The target is the plasmid maintenance system killer protein from Terriglobus roseus.

Target sequence: MTWARLAINCAAAEQVNLSLTRVALHATVEGVIGSFRHAGLEKFFKSGSKAGIQPAHASRLELQLGVLNAAEGPEDMAVPGWKLHALQGKLRGHYAVSVNGNWRMVFAFDGTDAILVDYSDYH

Starting nanobody, numbered sequentially along the chain: EVQLVESGGGLVQAGGSLRLFCAASGFTLDNDPIAWLRQAPGKRREWVALIYSDGSTYYADSVKDRFTISRDNAKNTVSLQMNSLKPEDTAIYFCARFRGFRISLWGQGTQVTVSS

Here is the predicted structure of the unmutated complex.
């Protein structure tokens, strides 16, 4: 169960004020990460294991995966410094954010769920 | 009780300045990544500024060179200095803490209103 779904239940508790309104705004974010293309990144997300990623990227990836898991669309990944952009060609419909150097996290959306999440070095 | 509390909002004329504070209560901020976000009426919440655990900072293009995020671990706060304010900066400003693959805490928000 994602934290977004827990927040939706809190909003249904019928308390209406600024703090509960902000919780309800978070609760309307119904996205989850539905699938990964990169097995090492998936293991990192699900267990915290760094074995399949570069350890130096762990802090950035943890933050990026956390935002992606709560995102309801690609625009929610427009975090300062991440250089969100749409991909072209055979990756049309996918988006990328910068991890470090030439490394990128790549993803698409199926409705509000992030899918085909990948992590690769681009030259 | 573990919470983030924003303060420093208010009404200011265009061209003026405000300093917002994000204070942690019941825990120590340490090096947790902290972001400021804002939400204007009828608009989606947008990212404003981010300070990472190593002290590096990032800003949305719309606020770059006008806003400065900084951390004061002695006071257990993160602040947002906002200069050269414009009417389009009018919004509720929120701070958020990142921990464990998620945004783990949100503040209640503080209103900033910039009059022309």
């Amino acid at each position: 169960m994602t934290w977004a779904r827990l927040a939706i239940n809190c909003a249904a508790a019928e308390q209406v004020n600024l703090s509960l309104t902000r919780v309800a705004l978070h609760a309307t974010v119904e996205g989850v990460i539905g699938s990964f293309r990169h097995a090492g990144l998936e293991k990192f997300f699900k267990s915290g294991s760094k074995a399949g990623i570069q350890p130096a990227h762990a802090s950035r990836l943890e933050l990026q995966l956390g935002v992606l898991n709560a995102a309801e669309g690609p625009e929610d990944m427009a975090v300062p410094g991440w250089k969100l952009h749409a991909l072209q060609g055979k990756l049309r419909g996918h988006y990328a954010v910068s991890v470090n150097g030439n490394w990128r996290m790549v993803f698409a959306f199926d409705g509000t769920d992030a899918i085909l999440v990948d992590y690769s070095d681009y030259h | 009780e573990v919470q983030l509390v924003e303060s420093g909002g208010g009404l200011v004329q265009a061209g003026g300045s405000l300093r917002l504070f994000c204070a942690a209560s019941g825990f120590t901020l340490d090096n947790d990544p902290i972001a400021w976000l804002r939400q204007a009426p009828g608009k989606r919440r947008e990212w404003v500024a981010l300070i990472y655990s190593d002290g590096s900072t990032y800003y949305a293009d719309s606020v770059k060179d006008r806003f400065t995020i900084s951390r004061d671990n002695a006071k257990n706060t993160v602040s947002l200095q906002m200069n050269s304010l414009k009417p389009e900066d009018t919004a509720i400003y929120f701070c958020a803490r990142f921990r464990g693959f998620r945004i783990s805490l949100w503040g209640q928000g503080t209103q900033v209103t910039v009059s022309s």

All structures and binding effects described here are predicted by a model, and none is an experimental measurement.

Round 1 makes two mutations in the binder's CDR2, tyrosine 52 to phenylalanine and tyrosine 58 to arginine. Tyr52 hydrogen bonds to the target's Arg60 and Trp82 and rests against Arg60 and Leu63, while Tyr58 lies over the target's Pro80 and Gly81. The pair is predicted to be deleterious. The model cannot place this variant reliably, so there are no new contacts to read. Losing the hydroxyl at 52 or trading a ring for a charge at 58 could be responsible. The starting sequence remains the working design.

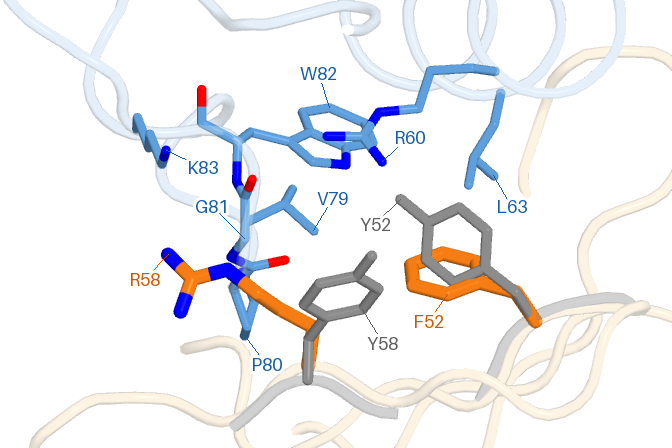
Tyrosine 52 to phenylalanine and tyrosine 58 to arginine, laid onto the earlier pose near target Arg60, Leu63, Pro80, Gly81 and Trp82, with old side chains gray, new ones orange and target residues blue. Here and below, any dashes link polar atoms that lie close in one sampled model; the description keeps to bonds found in a majority of the models.

Round 2 combines tyrosine 58 to isoleucine with phenylalanine 101 to leucine. Tyr58 covers the target's Pro80 and Gly81. Phe101, in CDR3, sits among the target's Phe44, Phe45, Glu62 and Leu65, and its backbone hydrogen bonds to Glu62. The variant ranks far lower than the working design. Its placement is uncertain, and with two aromatic rings removed together, this round cannot apportion the loss.

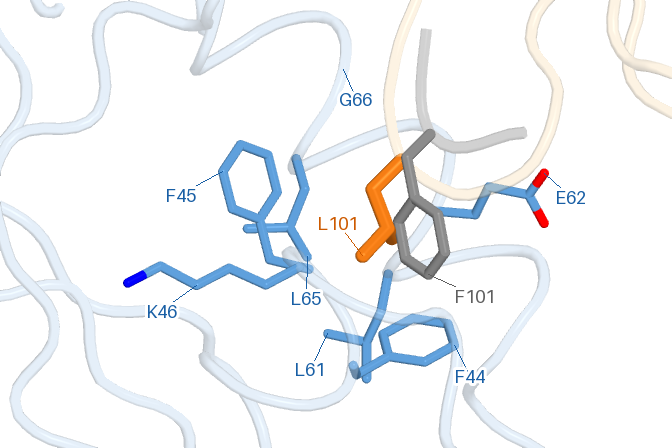
Phenylalanine 101 to leucine, with target Phe44, Phe45, Glu62 and Leu65.

Round 3 changes leucine 50 to alanine in CDR2. Leu50 only grazes the target's Leu63, Val79 and Pro80. The mutation is computed to be strongly unfavorable, and no dependable binding geometry emerges. Such light contacts do not explain so large an effect. Perhaps the leucine fills space beneath the interface or braces neighboring binder side chains.

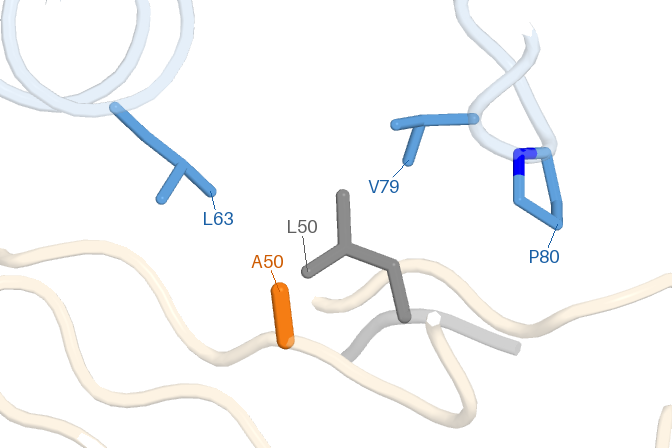
Leucine 50 to alanine, with target Leu63, Val79 and Pro80.

Round 4 takes glycine 100 to valine in CDR3, where the glycine backbone hydrogen bonds to the target's Glu62. This variant is expected to be a weaker binder. The model does not settle on a complex it trusts. Valine is nonpolar and branches close to the backbone, which may suit neither the loop's shape nor the charged surface next to it.

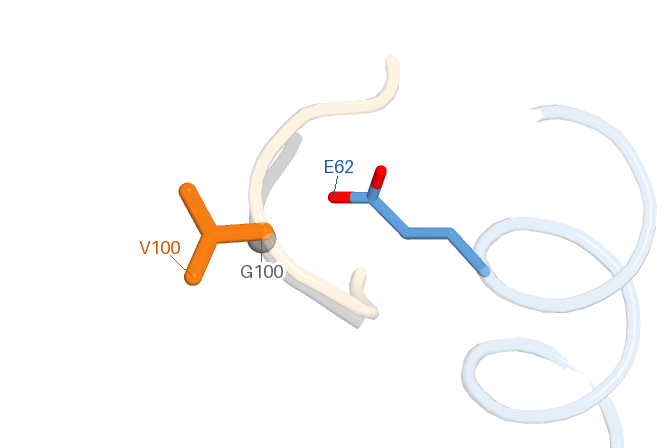
Glycine 100 to valine, beside target Glu62.

Round 5 tests phenylalanine 101 to leucine alone, replacing the ring that contacts the target's Phe44, Phe45, Glu62 and Leu65. The mutation is predicted to be severely deleterious, again leaving the binder's position in doubt. It is therefore enough to cause a loss like that of round 2, and the effect of isoleucine at 58 stays unknown. Leucine is hydrophobic too, but probably lacks the reach and flat face that this aromatic patch favors.

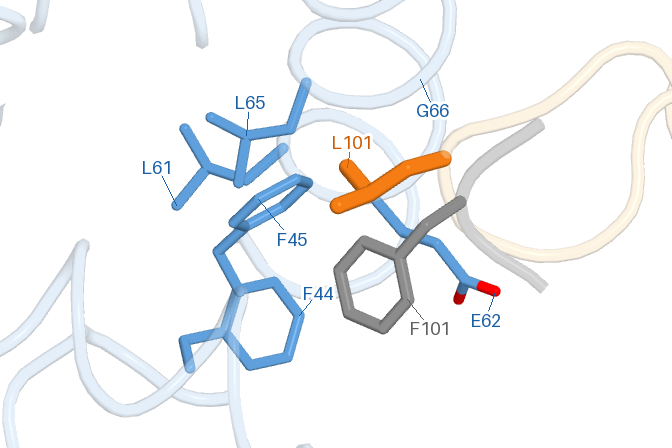
Phenylalanine 101 to leucine, laid onto the earlier pose among target Phe44, Phe45, Glu62 and Leu65.

Round 6 mutates glycine 100 to aspartate, at the position whose backbone bonds to the target's Glu62. The variant ranks higher and becomes the working design. Asp100 keeps that hydrogen bond, though it brings a negative charge close to Glu62. The binder also repositions, and its framework Arg44 loses a salt bridge to the target's Glu72. These contacts do not explain the gain. A small polar side chain might steady the loop in a way that valine cannot.

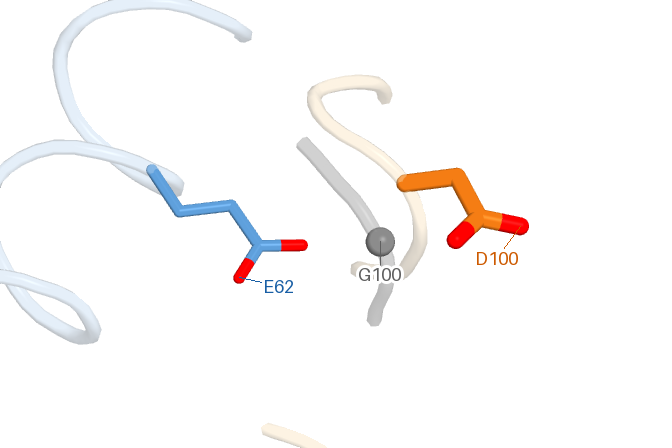
Glycine 100 to aspartate, beside target Glu62.

Round 7 changes tyrosine 58 to serine, removing the ring that lies across the target's Pro80 and Gly81. The mutation is computed to be favorable and is carried forward. Ser58 still touches Pro80 and now hydrogen bonds to its backbone. The binder settles differently, and its Tyr52 gives up the hydrogen bond to the target's Arg60. A short hydroxyl side chain seems to suit this target loop because it can approach the backbone closely.

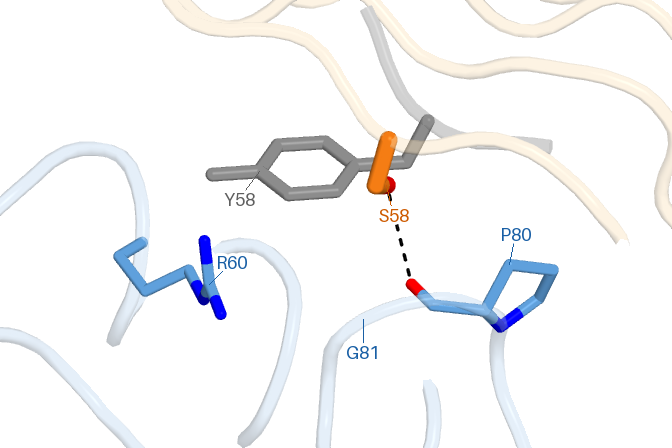
Tyrosine 58 to serine, with target Arg60, Pro80 and Gly81.

In round 8 the mutation is phenylalanine 101 to isoleucine, in the patch formed by the target's Phe44, Phe45, Glu62 and Leu65. The result is far inferior by the score. Ile101 meets the same residues and keeps its backbone bond to Glu62, but the binder moves and the neighboring Asp100 loses its own bond to Glu62. Touching the same partners is evidently not enough. As with leucine, an aliphatic side chain probably fills the site less well than the ring.

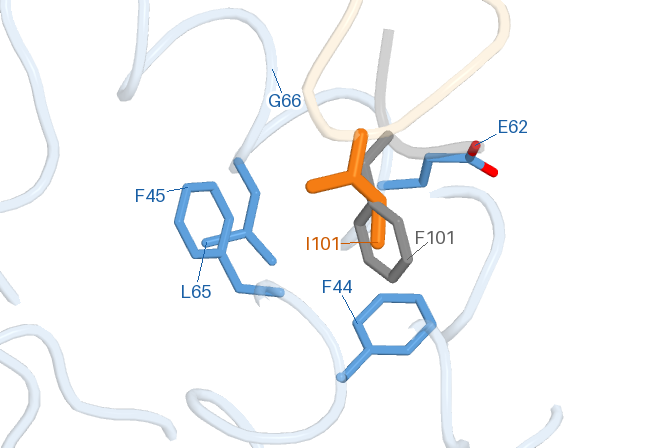
Phenylalanine 101 to isoleucine, with target Phe44, Phe45, Glu62 and Leu65.

Round 9 takes serine 58 to phenylalanine. The serine touches the target's Pro80 and hydrogen bonds to its backbone. The variant is expected to bind more weakly. In an altered orientation, Phe58 covers Pro80 and Gly81 as the original tyrosine did, but its side chain cannot make the hydrogen bond. Both aromatic residues trail serine, suggesting that the close polar contact is worth more here than extra buried surface.

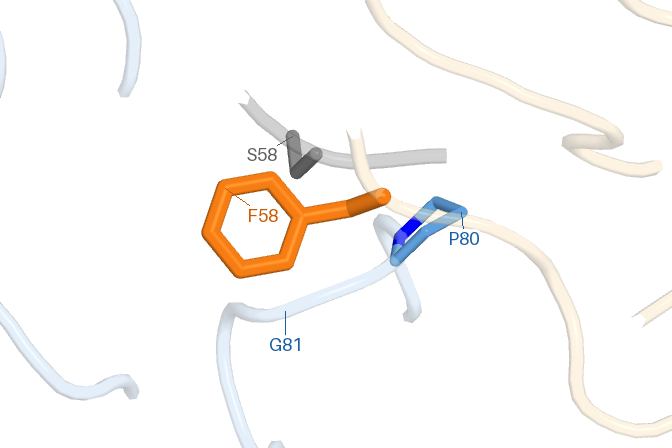
Serine 58 to phenylalanine, with target Pro80 and Gly81.

Round 10 pairs tyrosine 52 to arginine with aspartate 100 to asparagine. Tyr52 leans against the target's Arg60 and Leu63 and hydrogen bonds to Trp82, while Asp100 lies near the target's Glu62 and bonds to it through the backbone. Together the mutations are computed to be unfavorable. Asn100 keeps the bond and removes one pairing of like charges, but Arg52 creates another with Arg60 and loses the tyrosine's contacts. As the binder moves, its Arg44 meets the target's Glu75 and its Ser58 loses the bond to Pro80. Repulsion at 52 is a plausible cause, though neither mutation is isolated.

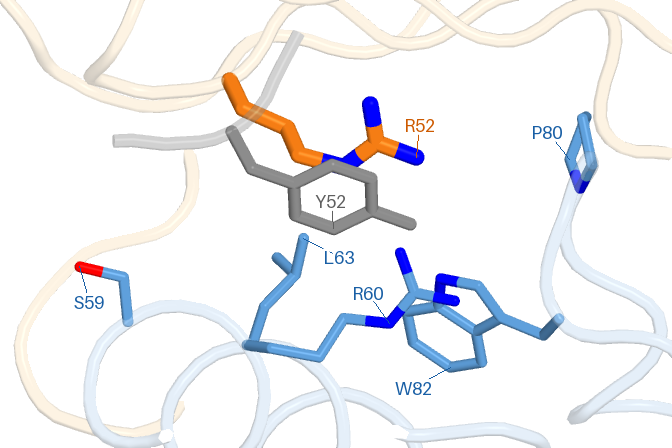
Tyrosine 52 to arginine, with target Arg60, Leu63 and Trp82.

Round 11 changes phenylalanine 98 to tyrosine in CDR3, where the ring rests on the target's Leu63. The variant ranks lower. Tyr98 reaches Val67 as well as Leu63, and in the rearranged complex the binder's Arg45 and Asp54 touch the target's Trp3 and Ser59, respectively. Asp100, however, loses its backbone bond to Glu62. The added hydroxyl has no evident partner on this nonpolar helix face, and its bulk may displace CDR3.

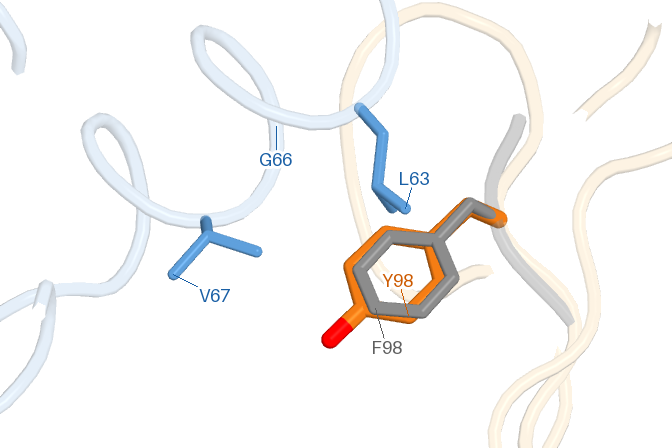
Phenylalanine 98 to tyrosine, with the old binder laid onto the new pose by target Leu63, Gly66 and Val67.

Round 12 mutates phenylalanine 101 to tyrosine, adding a hydroxyl to the ring lodged among the target's Phe44, Phe45, Glu62 and Leu65. This is predicted to be strongly deleterious. Tyr101 hydrogen bonds to the backbone of Phe44 and stays against Phe45, Glu62 and Leu65, but no longer packs with Phe44. The binder is displaced, its Leu50 now presses on the target's Leu63, and both residues 100 and 101 lose their backbone bonds to Glu62. The site appears closely fitted to phenylalanine, so that even a hydroxyl with a partner disturbs the loop.

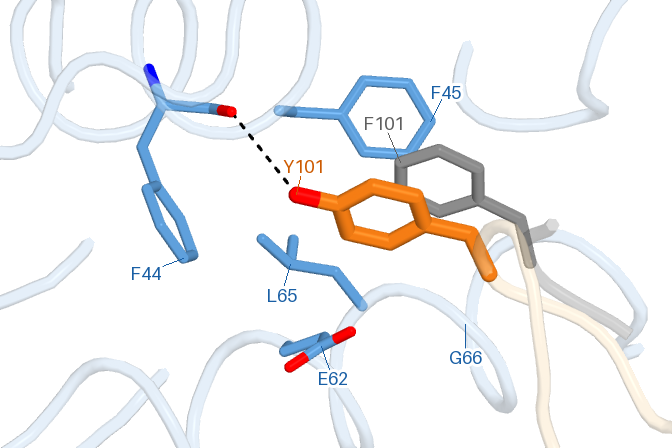
Phenylalanine 101 to tyrosine, with the old binder laid onto the new pose by target Phe44, Phe45, Glu62 and Leu65.

Round 13 tests tyrosine 52 to histidine. The tyrosine lies against the target's Arg60 and Leu63 and hydrogen bonds to Trp82. The variant is inferior by the score. The binder's placement changes, and His52 only brushes those residues. The smaller ring probably cannot both cover the helix and reach Trp82 as tyrosine does.

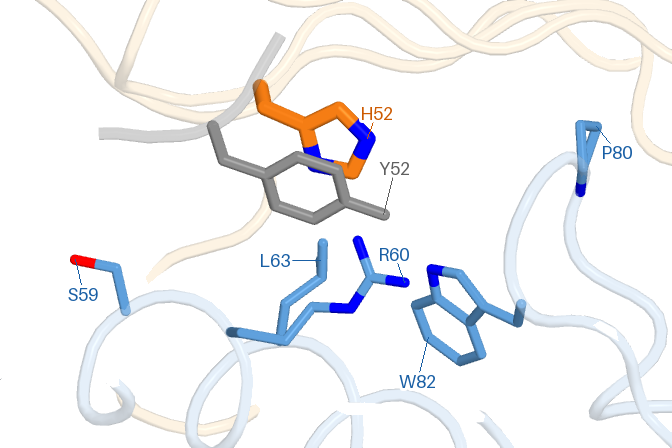
Tyrosine 52 to histidine, with target Arg60, Leu63 and Trp82.

Round 14 makes two CDR2 mutations, serine 53 to glutamine and tyrosine 59 to arginine. The binder's Ser53 hydrogen bonds to the target's Ser59 through both side chain and backbone, while the binder's Tyr59 makes only glancing contact with the target's Pro80. The pair is predicted to be beneficial, and both mutations enter the working design. Gln53 keeps a side chain bond to Ser59 but not the backbone one, and Arg59 stays at the fringe of Pro80. The contacts offer no clear reason for the gain, and neither mutation can be credited alone.

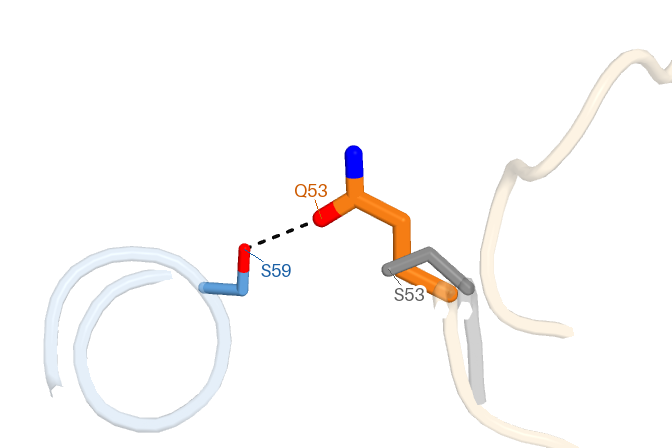
Serine 53 to glutamine, with the old binder laid onto the new pose beside target Ser59.

Round 15 changes phenylalanine 98 to isoleucine. In the working design, this ring contacts the target's Leu63 and Val67. The variant is expected to be a stronger binder, and the mutation is kept. Ile98 contacts Leu63 but not Val67, and the binder reseats itself: the backbone of Phe101 now hydrogen bonds to the target's Asn69, and Ile103 meets the target's Ala70. A more compact hydrophobic residue may let CDR3 lie closer along the helix, which also fits the lower rank of the bulkier tyrosine.

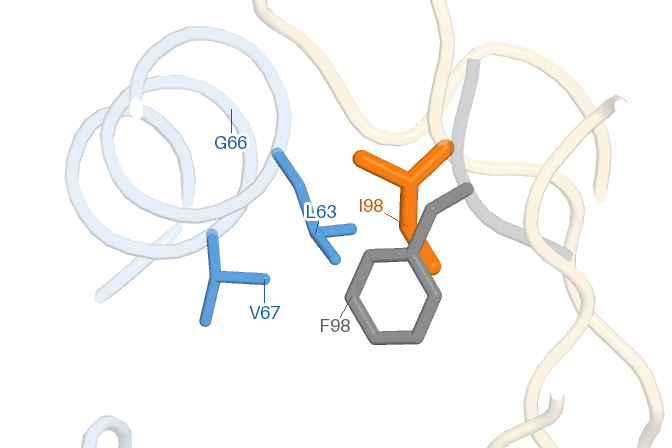
Phenylalanine 98 to isoleucine, with target Leu63, Gly66 and Val67.

Round 16 shortens glutamine 53 to asparagine, at the position that hydrogen bonds to the target's Ser59. The mutation is predicted to be neutral, so Gln53 stays. Asn53 makes the same bond, with some movement of the binder. Amides of either length seem able to serve here.

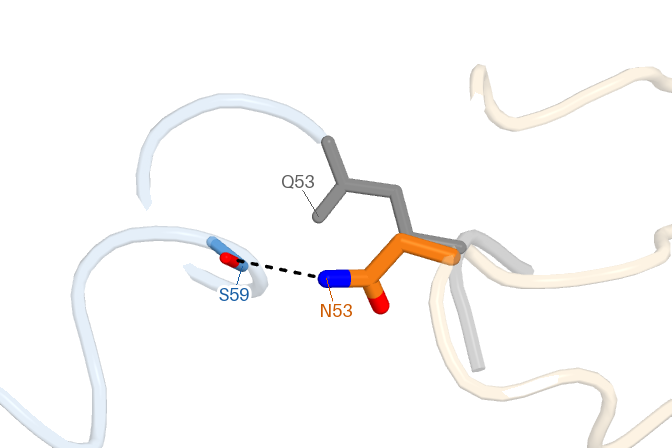
Glutamine 53 to asparagine, beside target Ser59.

The best design overall is the one from round 15. It carries serine 53 to glutamine, tyrosine 58 to serine, tyrosine 59 to arginine, phenylalanine 98 to isoleucine and glycine 100 to aspartate. It ranks far higher than the starting nanobody, and its interface is predicted with confidence.

Final sequence: EVQLVESGGGLVQAGGSLRLFCAASGFTLDNDPIAWLRQAPGKRREWVALIYQDGSTSRADSVKDRFTISRDNAKNTVSLQMNSLKPEDTAIYFCARIRDFRISLWGQGTQVTVSS

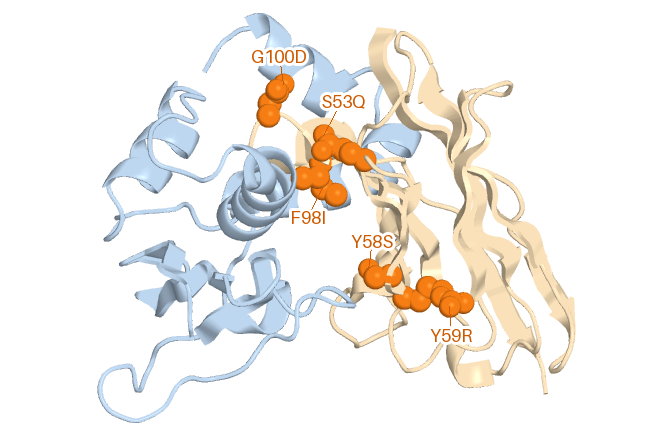
The whole final complex, with the target pale blue, the binder pale orange and side chains that differ from the start as orange spheres.

For this target, the predictions favor above all a phenylalanine at binder position 101, seated among the target's Phe44, Phe45, Gly48, Glu62 and Leu65, with its backbone bonded to Asn69. Leucine, isoleucine and tyrosine are all heavily penalized there. Next to it, position 100 bonds to Glu62 through its backbone, and aspartate is preferred to glycine or valine despite its charge. Position 98 favors a compact hydrophobic residue over an aromatic one against the target's Leu63. The binder's Pro33 also touches Leu63, its Ile103 meets Ala70, and its framework Trp47 covers Val67, Val79 and Pro80 while bonding to the backbone of Asp76, though none of these three was varied.

In CDR2, the predictions favor tyrosine at 52, which in the final model rests on the target's Leu63 and hydrogen bonds to Arg60 and Trp82. They also favor serine at 58 for its bond to the backbone of Pro80, and accept either amide at 53 opposite the target's Ser59. Arginine at binder position 59 is supported only together with Gln53. The computed results argue against trimming Leu50 to alanine, shrinking the ring at 52, putting a ring back at 58 and, more tentatively, placing a positive charge beside the target's Arg60.